# Shaping a nanobody against a family 2 glycosyltransferase

The target is a family 2 glycosyltransferase from Bacillota, possibly just one domain of it.

Target sequence: MITSIVVLTYNELDKTKQCIDSLYKHTKRDDYELIIVDNGSSDGTKAYIQSLSDVIFIDNEKNQGFAKGCNQGLNVATGADVLFLNNDTVLTPNWLEPLRKALHETDQVAW

Starting nanobody, numbered sequentially along the chain: QVQLQESGGGLVQAGGSLRLSCAASGNFRRILQMGWYRQAPGKERELVASILGDSDTNYADSVKGRFTISRDNAKNTVYLQMNSLKPEDTAVYYCAANDDPRRYTPILTEDRVSYWGQGTQVTVSS

This is the structural model for those sequences.
Amino acid sequence: MITSIVVLTYNELDKTKQCIDSLYKHTKRDDYELIIVDNGSSDGTKAYIQSLSDVIFIDNEKNQGFAKGCNQGLNVATGADVLFLNNDTVLTPNWLEPLRKALHETDQVAW
Amino acid sequence: QVQLQESGGGLVQAGGSLRLSCAASGNFRRILQMGWYRQAPGKERELVASILGDSDTNYADSVKGRFTISRDNAKNTVYLQMNSLKPEDTAVYYCAANDDPRRYTPILTEDRVSYWGQGTQVTVSS
């Protein structure tokens, strides 16, 4: 079972690096696919995302707003669950398991 | 290697309809972005429609309201329903796919295309 983790980005490169580093550190890679929707960053965020392995990158030229960015991620998601993760989040060990258990009672998107 | 195979082209009277299909086969991961280009004699190849994921579609102004792009996720197949066809729609139609997950843009631009089909002729007579 795969969780689709969608991260919206718009600048704030350092926060995004910290978020993604914590995700890689604390989440078993076989448990998720990572979808990053960049909403028109100009601070090197796009180049950073381009350097990542095994991610789905949606590269918008202009900021299209939060709702459209989330929908873009949802439209490409293939996981059984979808989780939207803010780029300023620093994840901790075993963060995903409790959320997946809660979602398995229903087929709902976690926001 | 990925192969794209178009079908559904042919000769049709103006005002008629055709449905093009393009199936992806070969050794590939899930292809999230597909689309249709066309080239009329003496013209540059132009984007007709593209789809990213299930429903993020884009259309050329000349076909909006008449053409609909859709896909079958299970079969990696994209369709182009062409209604109200005009003689100006006469062209070779090419299936296009982008299988590079790190290079998706909302519109499937030519520089993002990883694979092309061989093309199918659509001819609309007056």
């Amino acid at each position: 079972m795969i969780t689709s983790i969608v991260v919206l980005t718009y600048n704030e490169l350092d926060k995004t690096k910290q978020c993604i580093d914590s995700l890689y550190k604390h989440t078993k890679r076989d448990d998720y696919e990572l979808i990053i929707v960049d909403n028109g960053s100009s601070d090197g965020t796009k180049a950073y995302i381009q350097s990542l392995s095994d991610v789905i990158f949606i590269d918008n030229e202009k900021n299209q707003g939060f709702a459209k960015g989330c929908n873009q991620g949802l439209n490409v998601a293939t996981g059984a669950d979808v989780l939207f993760l803010n780029n300023d989040t620093v994840l901790t060990p075993n963060w995903l398991e409790p959320l997946r258990k809660a979602l398995h009672e229903t087929d709902q998107v976690a926001w | 290697q990925v192969q794209l195979q178009e079908s559904g082209g042919g000769l049709v009277q103006a005002g008629g309809s055709l449905r093009l299909s393009c199936a992806a086969s070969g050794n590939f991961r899930r292809i999230l972005q597909m689309g249709w280009y066309r080239q009329a004699p003496g013209k540059e190849r132009e984007l007709v429609a593209s789809i990213l994921g299930d429903s993020d579609t884009n259309y050329a102004d000349s076909v909006k309201g008449r053409f609909t792009i859709s896909r079958d996720n299970a079969k990696n197949t994209v369709y182009l329903q062409m209604n109200s066809l005009k003689p100006e729609d006469t062209a070779v139609y090419y299936c296009a796919a982008n299988d590079d997950p790190r290079r998706y843009t909302p519109i499937l631009t030519e520089d993002r295309v990883s694979y092309w089909g061989q093309g199918t002729q659509v001819t609309v007579s007056s």

All structures and binding effects here come from computation rather than measurement.

## CDR2 and the end of a target helix

The first step, D54R in the nanobody's CDR2, is expected to enhance affinity. Asp54 makes only a backbone-to-backbone hydrogen bond with target Asn75. Arg54 keeps it and also bonds to the backbone of target Leu74 and Ala77. Helix ends expose carbonyl oxygens, which probably suit a long, positive hydrogen-bond donor better than a short acid. This design becomes the parent, the best so far and the base for further swaps.

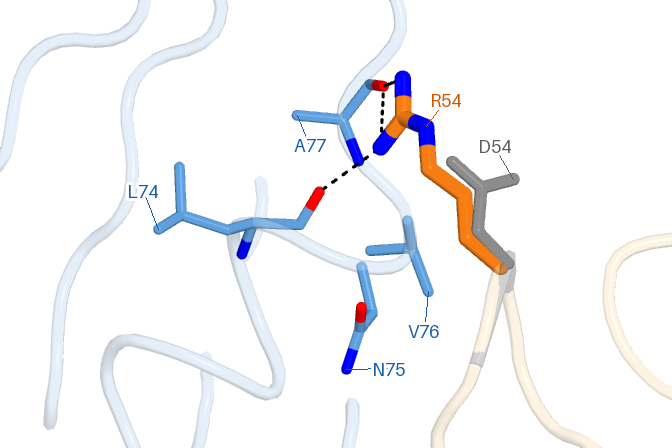
D54R beside target Leu74, Asn75, Val76 and Ala77, with the old side chain gray, the new one orange and target residues blue. These views use one predicted model apiece and draw its polar contacts as dashes; the text counts only contacts that most of the models share.

## CDR3 along the target's strand, with CDR1 and CDR2

With R30T/Y104F, the nanobody is predicted to bind better. In CDR1, Thr30 gives up the arginine's packing against target Thr78, and nearby Leu32 eases away from target Ile56. In CDR3, Phe104 keeps the tyrosine's backbone bonds to target Phe57 and Asp59 and extends its packing from Ile56 to Ile58. That broader hydrophobic contact may help, though neither swap is tested alone. Both carry forward into the new parent.

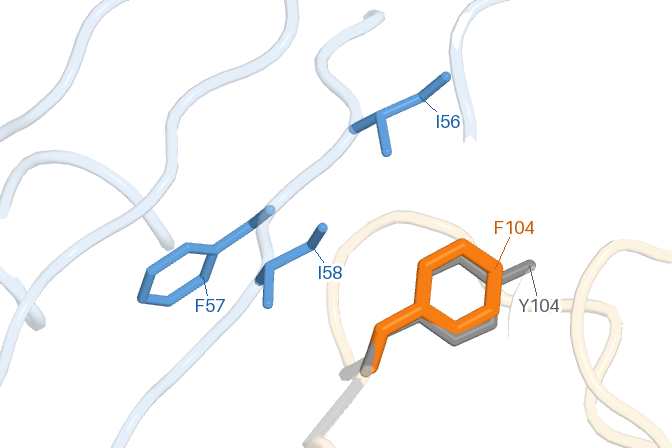
Y104F next to target Ile56, Phe57 and Ile58.

R54F/F104V is predicted to be severely damaging. Phe54 rests against target Asn75 but cannot supply arginine's bonds to Leu74 and Ala77. The smaller Val104 retains its backbone bonds and touches target Ile58, yet loses Ile56. Either loss could matter, and a new contact between binder Pro106 and target Asn60 evidently falls short of compensating.

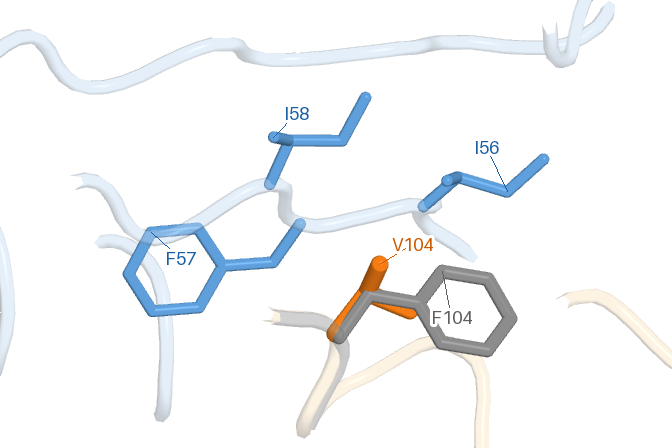
F104V next to target Ile56, Phe57 and Ile58.

Next, D56F/R102E is expected to reduce affinity sharply, and no reliable binding arrangement emerges. In the parent, CDR2's Asp56 grazes target Gln72 and Asn75, while CDR3's Arg102 bonds to the backbone of target Leu52 and lies against Val55. Glutamate reverses that charge, and phenylalanine puts a bulky ring at a polar edge. Either could be responsible.

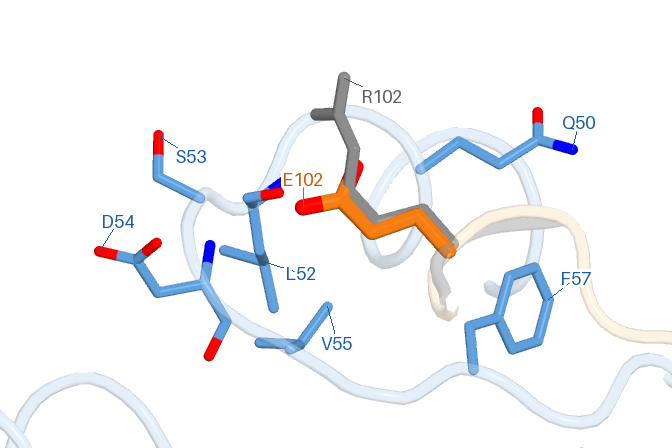
R102E laid onto the parent's pose, near target Gln50, Leu52, Val55 and Phe57.

## CDR2 and its neighbors around Asn75 and Val76

The L52I/S55I variant is predicted to bind far worse, and its position on the target is uncertain. Binder Leu52 normally nestles against target Ile58 and Val76, and Ser55 hydrogen-bonds to Asn75. Isoleucine branches closer to the backbone than leucine and lacks serine's hydroxyl, so the pair may disturb both packing and polar contacts.

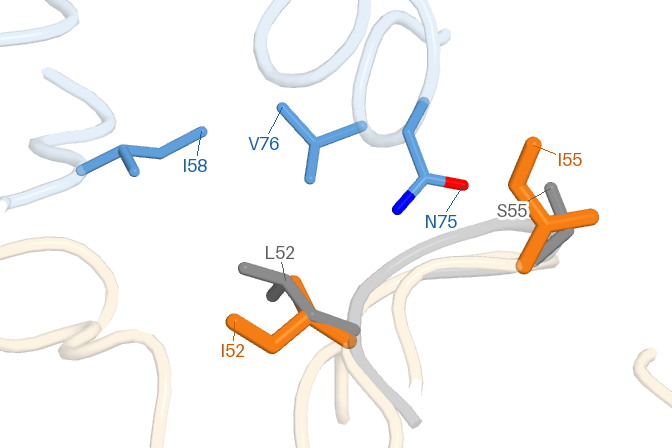
L52I and S55I with target Ile58, Asn75 and Val76.

G53S/P106A is also predicted to be very damaging, leaving no dependable model of the complex. Binder Gly53 only brushes target Asn75 and Val76, and Pro106 skims Asp59, Asn60 and Gln72. Such light contacts explain little. Glycine permits unusual backbone angles and proline restricts them, so these residues may be shaping their loops.

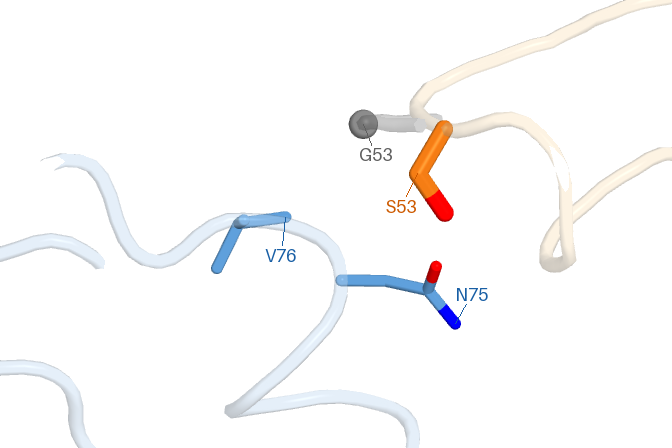
G53S laid onto the parent's pose, beside target Asn75 and Val76.

A single CDR1 swap, L32I, is expected to reduce affinity. Ile32 actually sits more firmly against target Ile56 and Val76 than the leucine does, but binder Phe104 loses its contact with Ile58. The loops share one hydrophobic patch, and a gain for one may come at the other's expense.

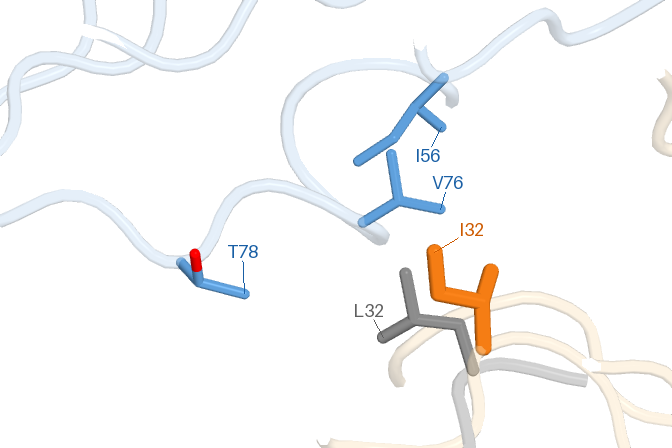
L32I among target Ile56, Val76 and Thr78.

S55V, in CDR2, is predicted to bind worse. Ser55 bonds to target Asn75 through both backbone and side chain, whereas valine hardly reaches it. Together with the earlier isoleucine variant, this suggests that the position needs a small polar group.

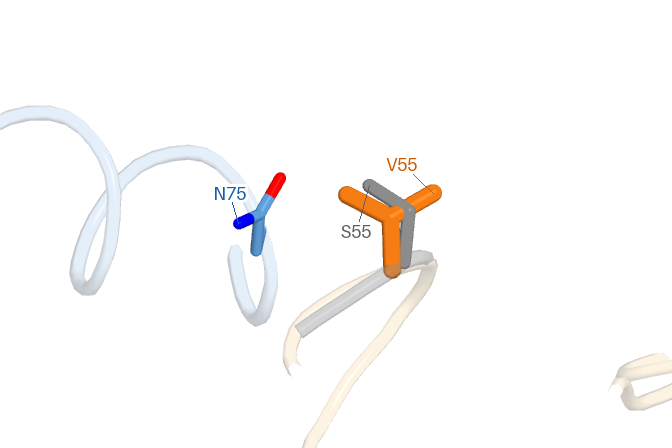
S55V beside target Asn75.

## The hydrophobic patch and its rim

L52A/F104D is expected to reduce affinity greatly, and the nanobody no longer finds a convincing placement. Alanine is probably too short to replace binder Leu52 against target Ile58 and Val76. Aspartate puts a charge where Phe104 covers Ile56 and Ile58, close to the target's acidic Asp59. Both swaps strip hydrophobic surface from the same patch.

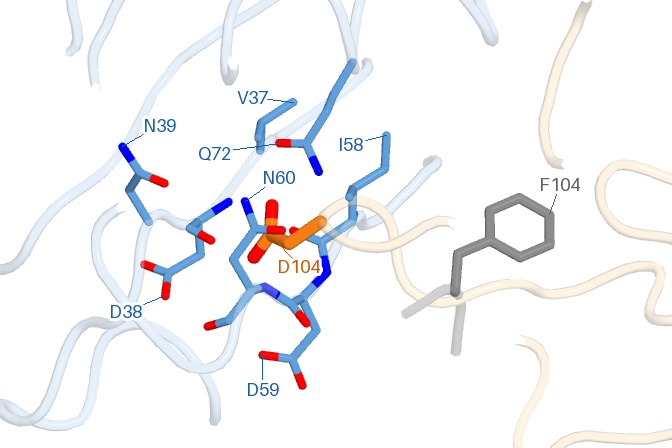
F104D laid onto the parent's pose, near target Ile58, Asp59, Asn60 and Gln72.

D56L/F104W is predicted to be highly damaging, with the binding mode unresolved. Tryptophan may be too large for Phe104's seat on target Ile56 and Ile58. However, Leu56 also replaces a charged binder residue near the polar target Gln72 and Asn75, so the ring cannot be singled out.

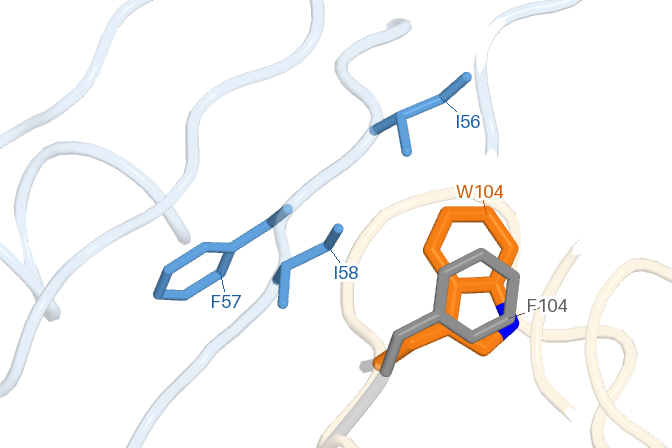
F104W next to target Ile56, Phe57 and Ile58.

With L52F/P101S, the nanobody is predicted to bind much worse. Phe52 still meets target Ile58 and Val76 and adds a backbone bond to Asn75, as does binder Arg54 to the target's backbone there. In CDR3, Ser101 loses proline's packing on Ile56 and its backbone bond to Phe57. Binder Arg102 and Arg103 engage Phe57 instead, while Phe104 leaves Ile58, suggesting that the loop has shifted.

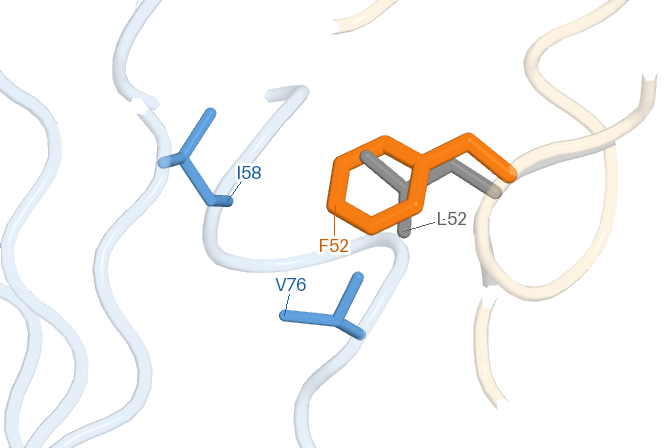
L52F, paired here with P101S, against target Ile58 and Val76.

L52F alone is expected to reduce affinity steeply, and it yields no trustworthy arrangement. The ring is therefore enough to cause trouble without the proline swap. Since the alanine and isoleucine variants also fare poorly, the space beside target Ile58 and Val76 seems to favor leucine's particular size and shape.

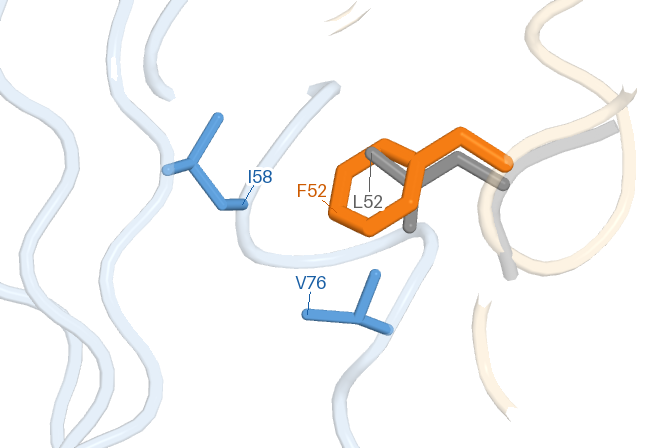
The single swap L52F with target Ile58 and Val76.

D56Y/F104D is predicted to bind far worse, again without a clear placement. Binder position 104 trades the ring that covers target Ile56 and Ile58 for a charge, while position 56 gains bulk beside Gln72 and Asn75. Each change resembles one from an earlier damaging pair, so their shares remain unknown.

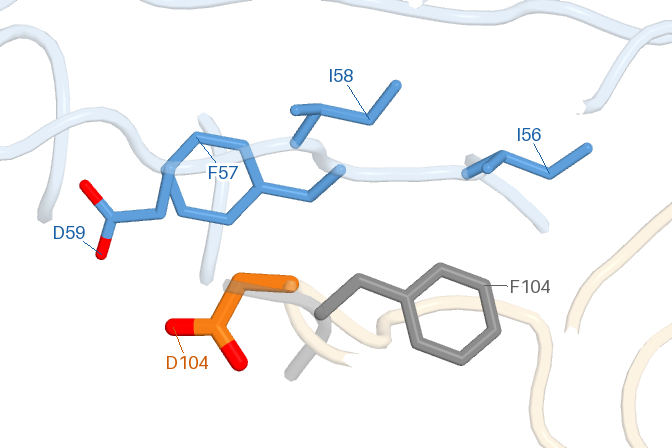
F104D near target Ile56, Phe57, Ile58 and Asp59.

## Both flanks of the interface

R102M in CDR3 is predicted to be tolerated, with essentially no change. Methionine loses arginine's bond to the backbone of target Leu52, but keeps the Val55 contact and adds Gln50 and Phe57. Packing apparently offsets the missing bond, so a positive charge seems optional here. The parent keeps Arg102.

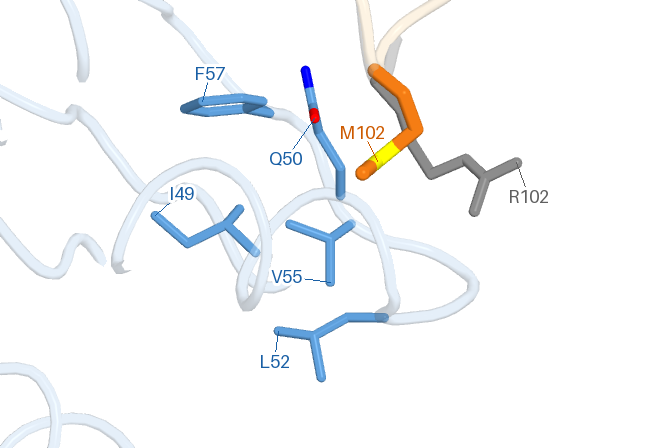
R102M among target Ile49, Gln50, Leu52, Val55 and Phe57.

R54I/T105R is expected to reduce affinity substantially. In CDR3, Arg105 forms a salt bridge with target Asp59, which threonine scarcely contacts. Ile54, however, keeps only the backbone bond to Asn75 and drops those to Leu74 and Ala77. That loss plausibly outweighs the new bridge, although Arg105 could carry its own cost.

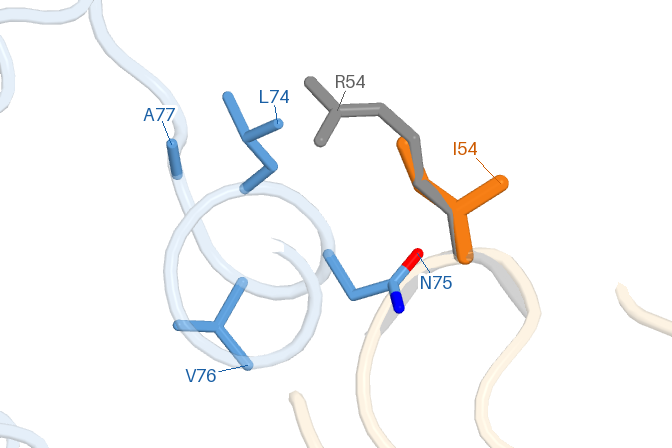
R54I beside target Leu74, Asn75, Val76 and Ala77.

The R54E/F104Y variant is predicted to bind worse. Tyr104 preserves phenylalanine's packing on target Ile56 and Ile58 and both its backbone bonds. Glu54 loses the bonds to target Leu74 and Ala77, making it the likelier cause: a carboxylate cannot donate hydrogen bonds to carbonyls.

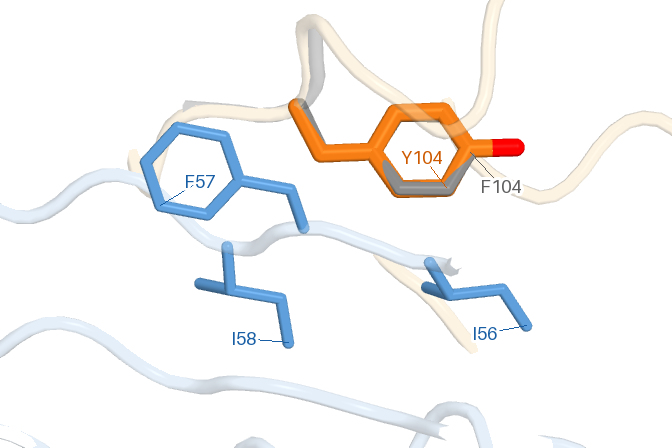
F104Y next to target Ile56, Phe57 and Ile58.

L32P/D56Y is predicted to be severely damaging, and the modelled complex is unreliable. Binder Leu32 lightly touches target Ile56 and Val76, and a proline there could distort CDR1. Tyr56 again brings a large side chain toward target Gln72 and Asn75. Every variant replacing binder Asp56 has fared badly, though always with a second swap present.

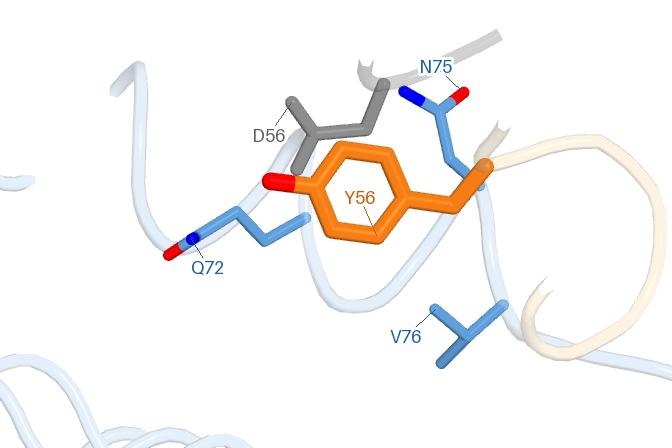
D56Y near target Gln72, Asn75 and Val76.

R103I/F104Y, both in CDR3, is predicted to be advantageous. Ile103 packs against target Phe57, which the arginine only grazes. Tyr104 keeps both backbone bonds and the Ile56 contact, but lets go of Ile58, as does binder Leu52. Arg102 takes over Pro101's packing on Ile56 and backbone bond to Phe57, and Leu32 regains Ile56. A hydrophobic partner for Phe57 is an appealing explanation, but the effects of the two swaps are not separated. Both are kept.

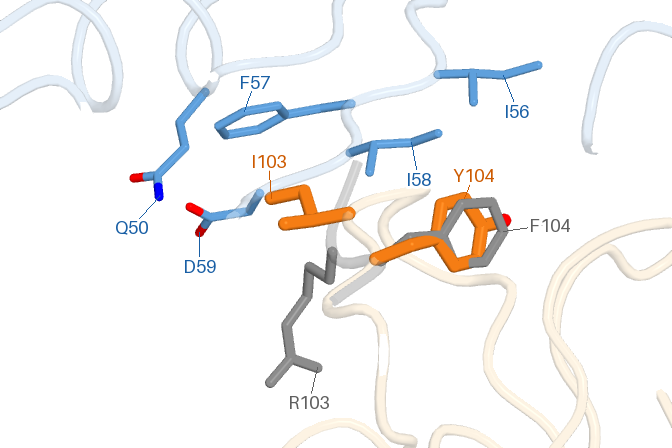
R103I and F104Y with target Gln50, Ile56, Phe57, Ile58 and Asp59.

## What the target wants from a binder

That last variant is the best overall, confidently modelled and predicted to bind far better than the start. It carries R30T/D54R/R103I, with position 104 back to its original tyrosine.

Final sequence: QVQLQESGGGLVQAGGSLRLSCAASGNFRTILQMGWYRQAPGKERELVASILGRSDTNYADSVKGRFTISRDNAKNTVYLQMNSLKPEDTAVYYCAANDDPRIYTPILTEDRVSYWGQGTQVTVSS

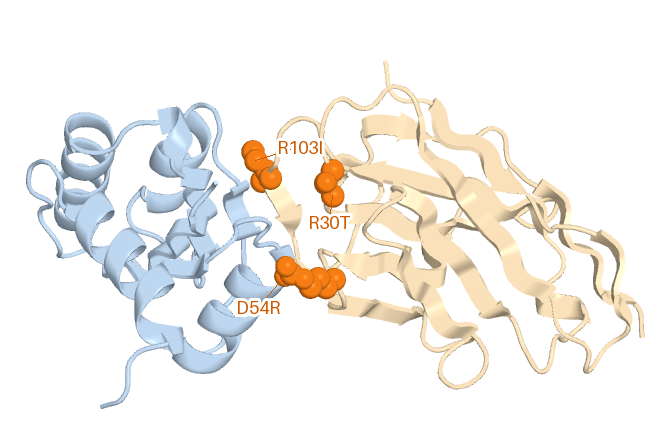
The final complex, with the target pale blue, the binder pale orange and side chains that differ from the start as orange spheres.

The predictions favor a binder that grips two neighboring features. At the target's helix end, CDR2 needs hydrogen-bond donors: Arg54 for the backbone of Leu74 and Ala77, and the small, polar Ser55 for Asn75. Along the target's strand, CDR3 pairs its backbone with Phe57 and Asp59. The best design places Ile103 against Phe57 and an aromatic ring at 104 against Ile56, where tyrosine and phenylalanine both serve. Binder position 102 accepts arginine or methionine, and Arg112 adds a salt bridge to target Asp59.

Between these features, binder Leu32 and Leu52 cover target Ile56 and Val76, and are best left as leucines. The predictions argue against acidic or hydrophobic residues at binder position 54, branched hydrophobic ones at 55, and a ring at 52. On weaker evidence from paired swaps, they also discourage large hydrophobic side chains at 56, valine, aspartate or tryptophan at 104, and replacing Gly53 or the CDR3 prolines.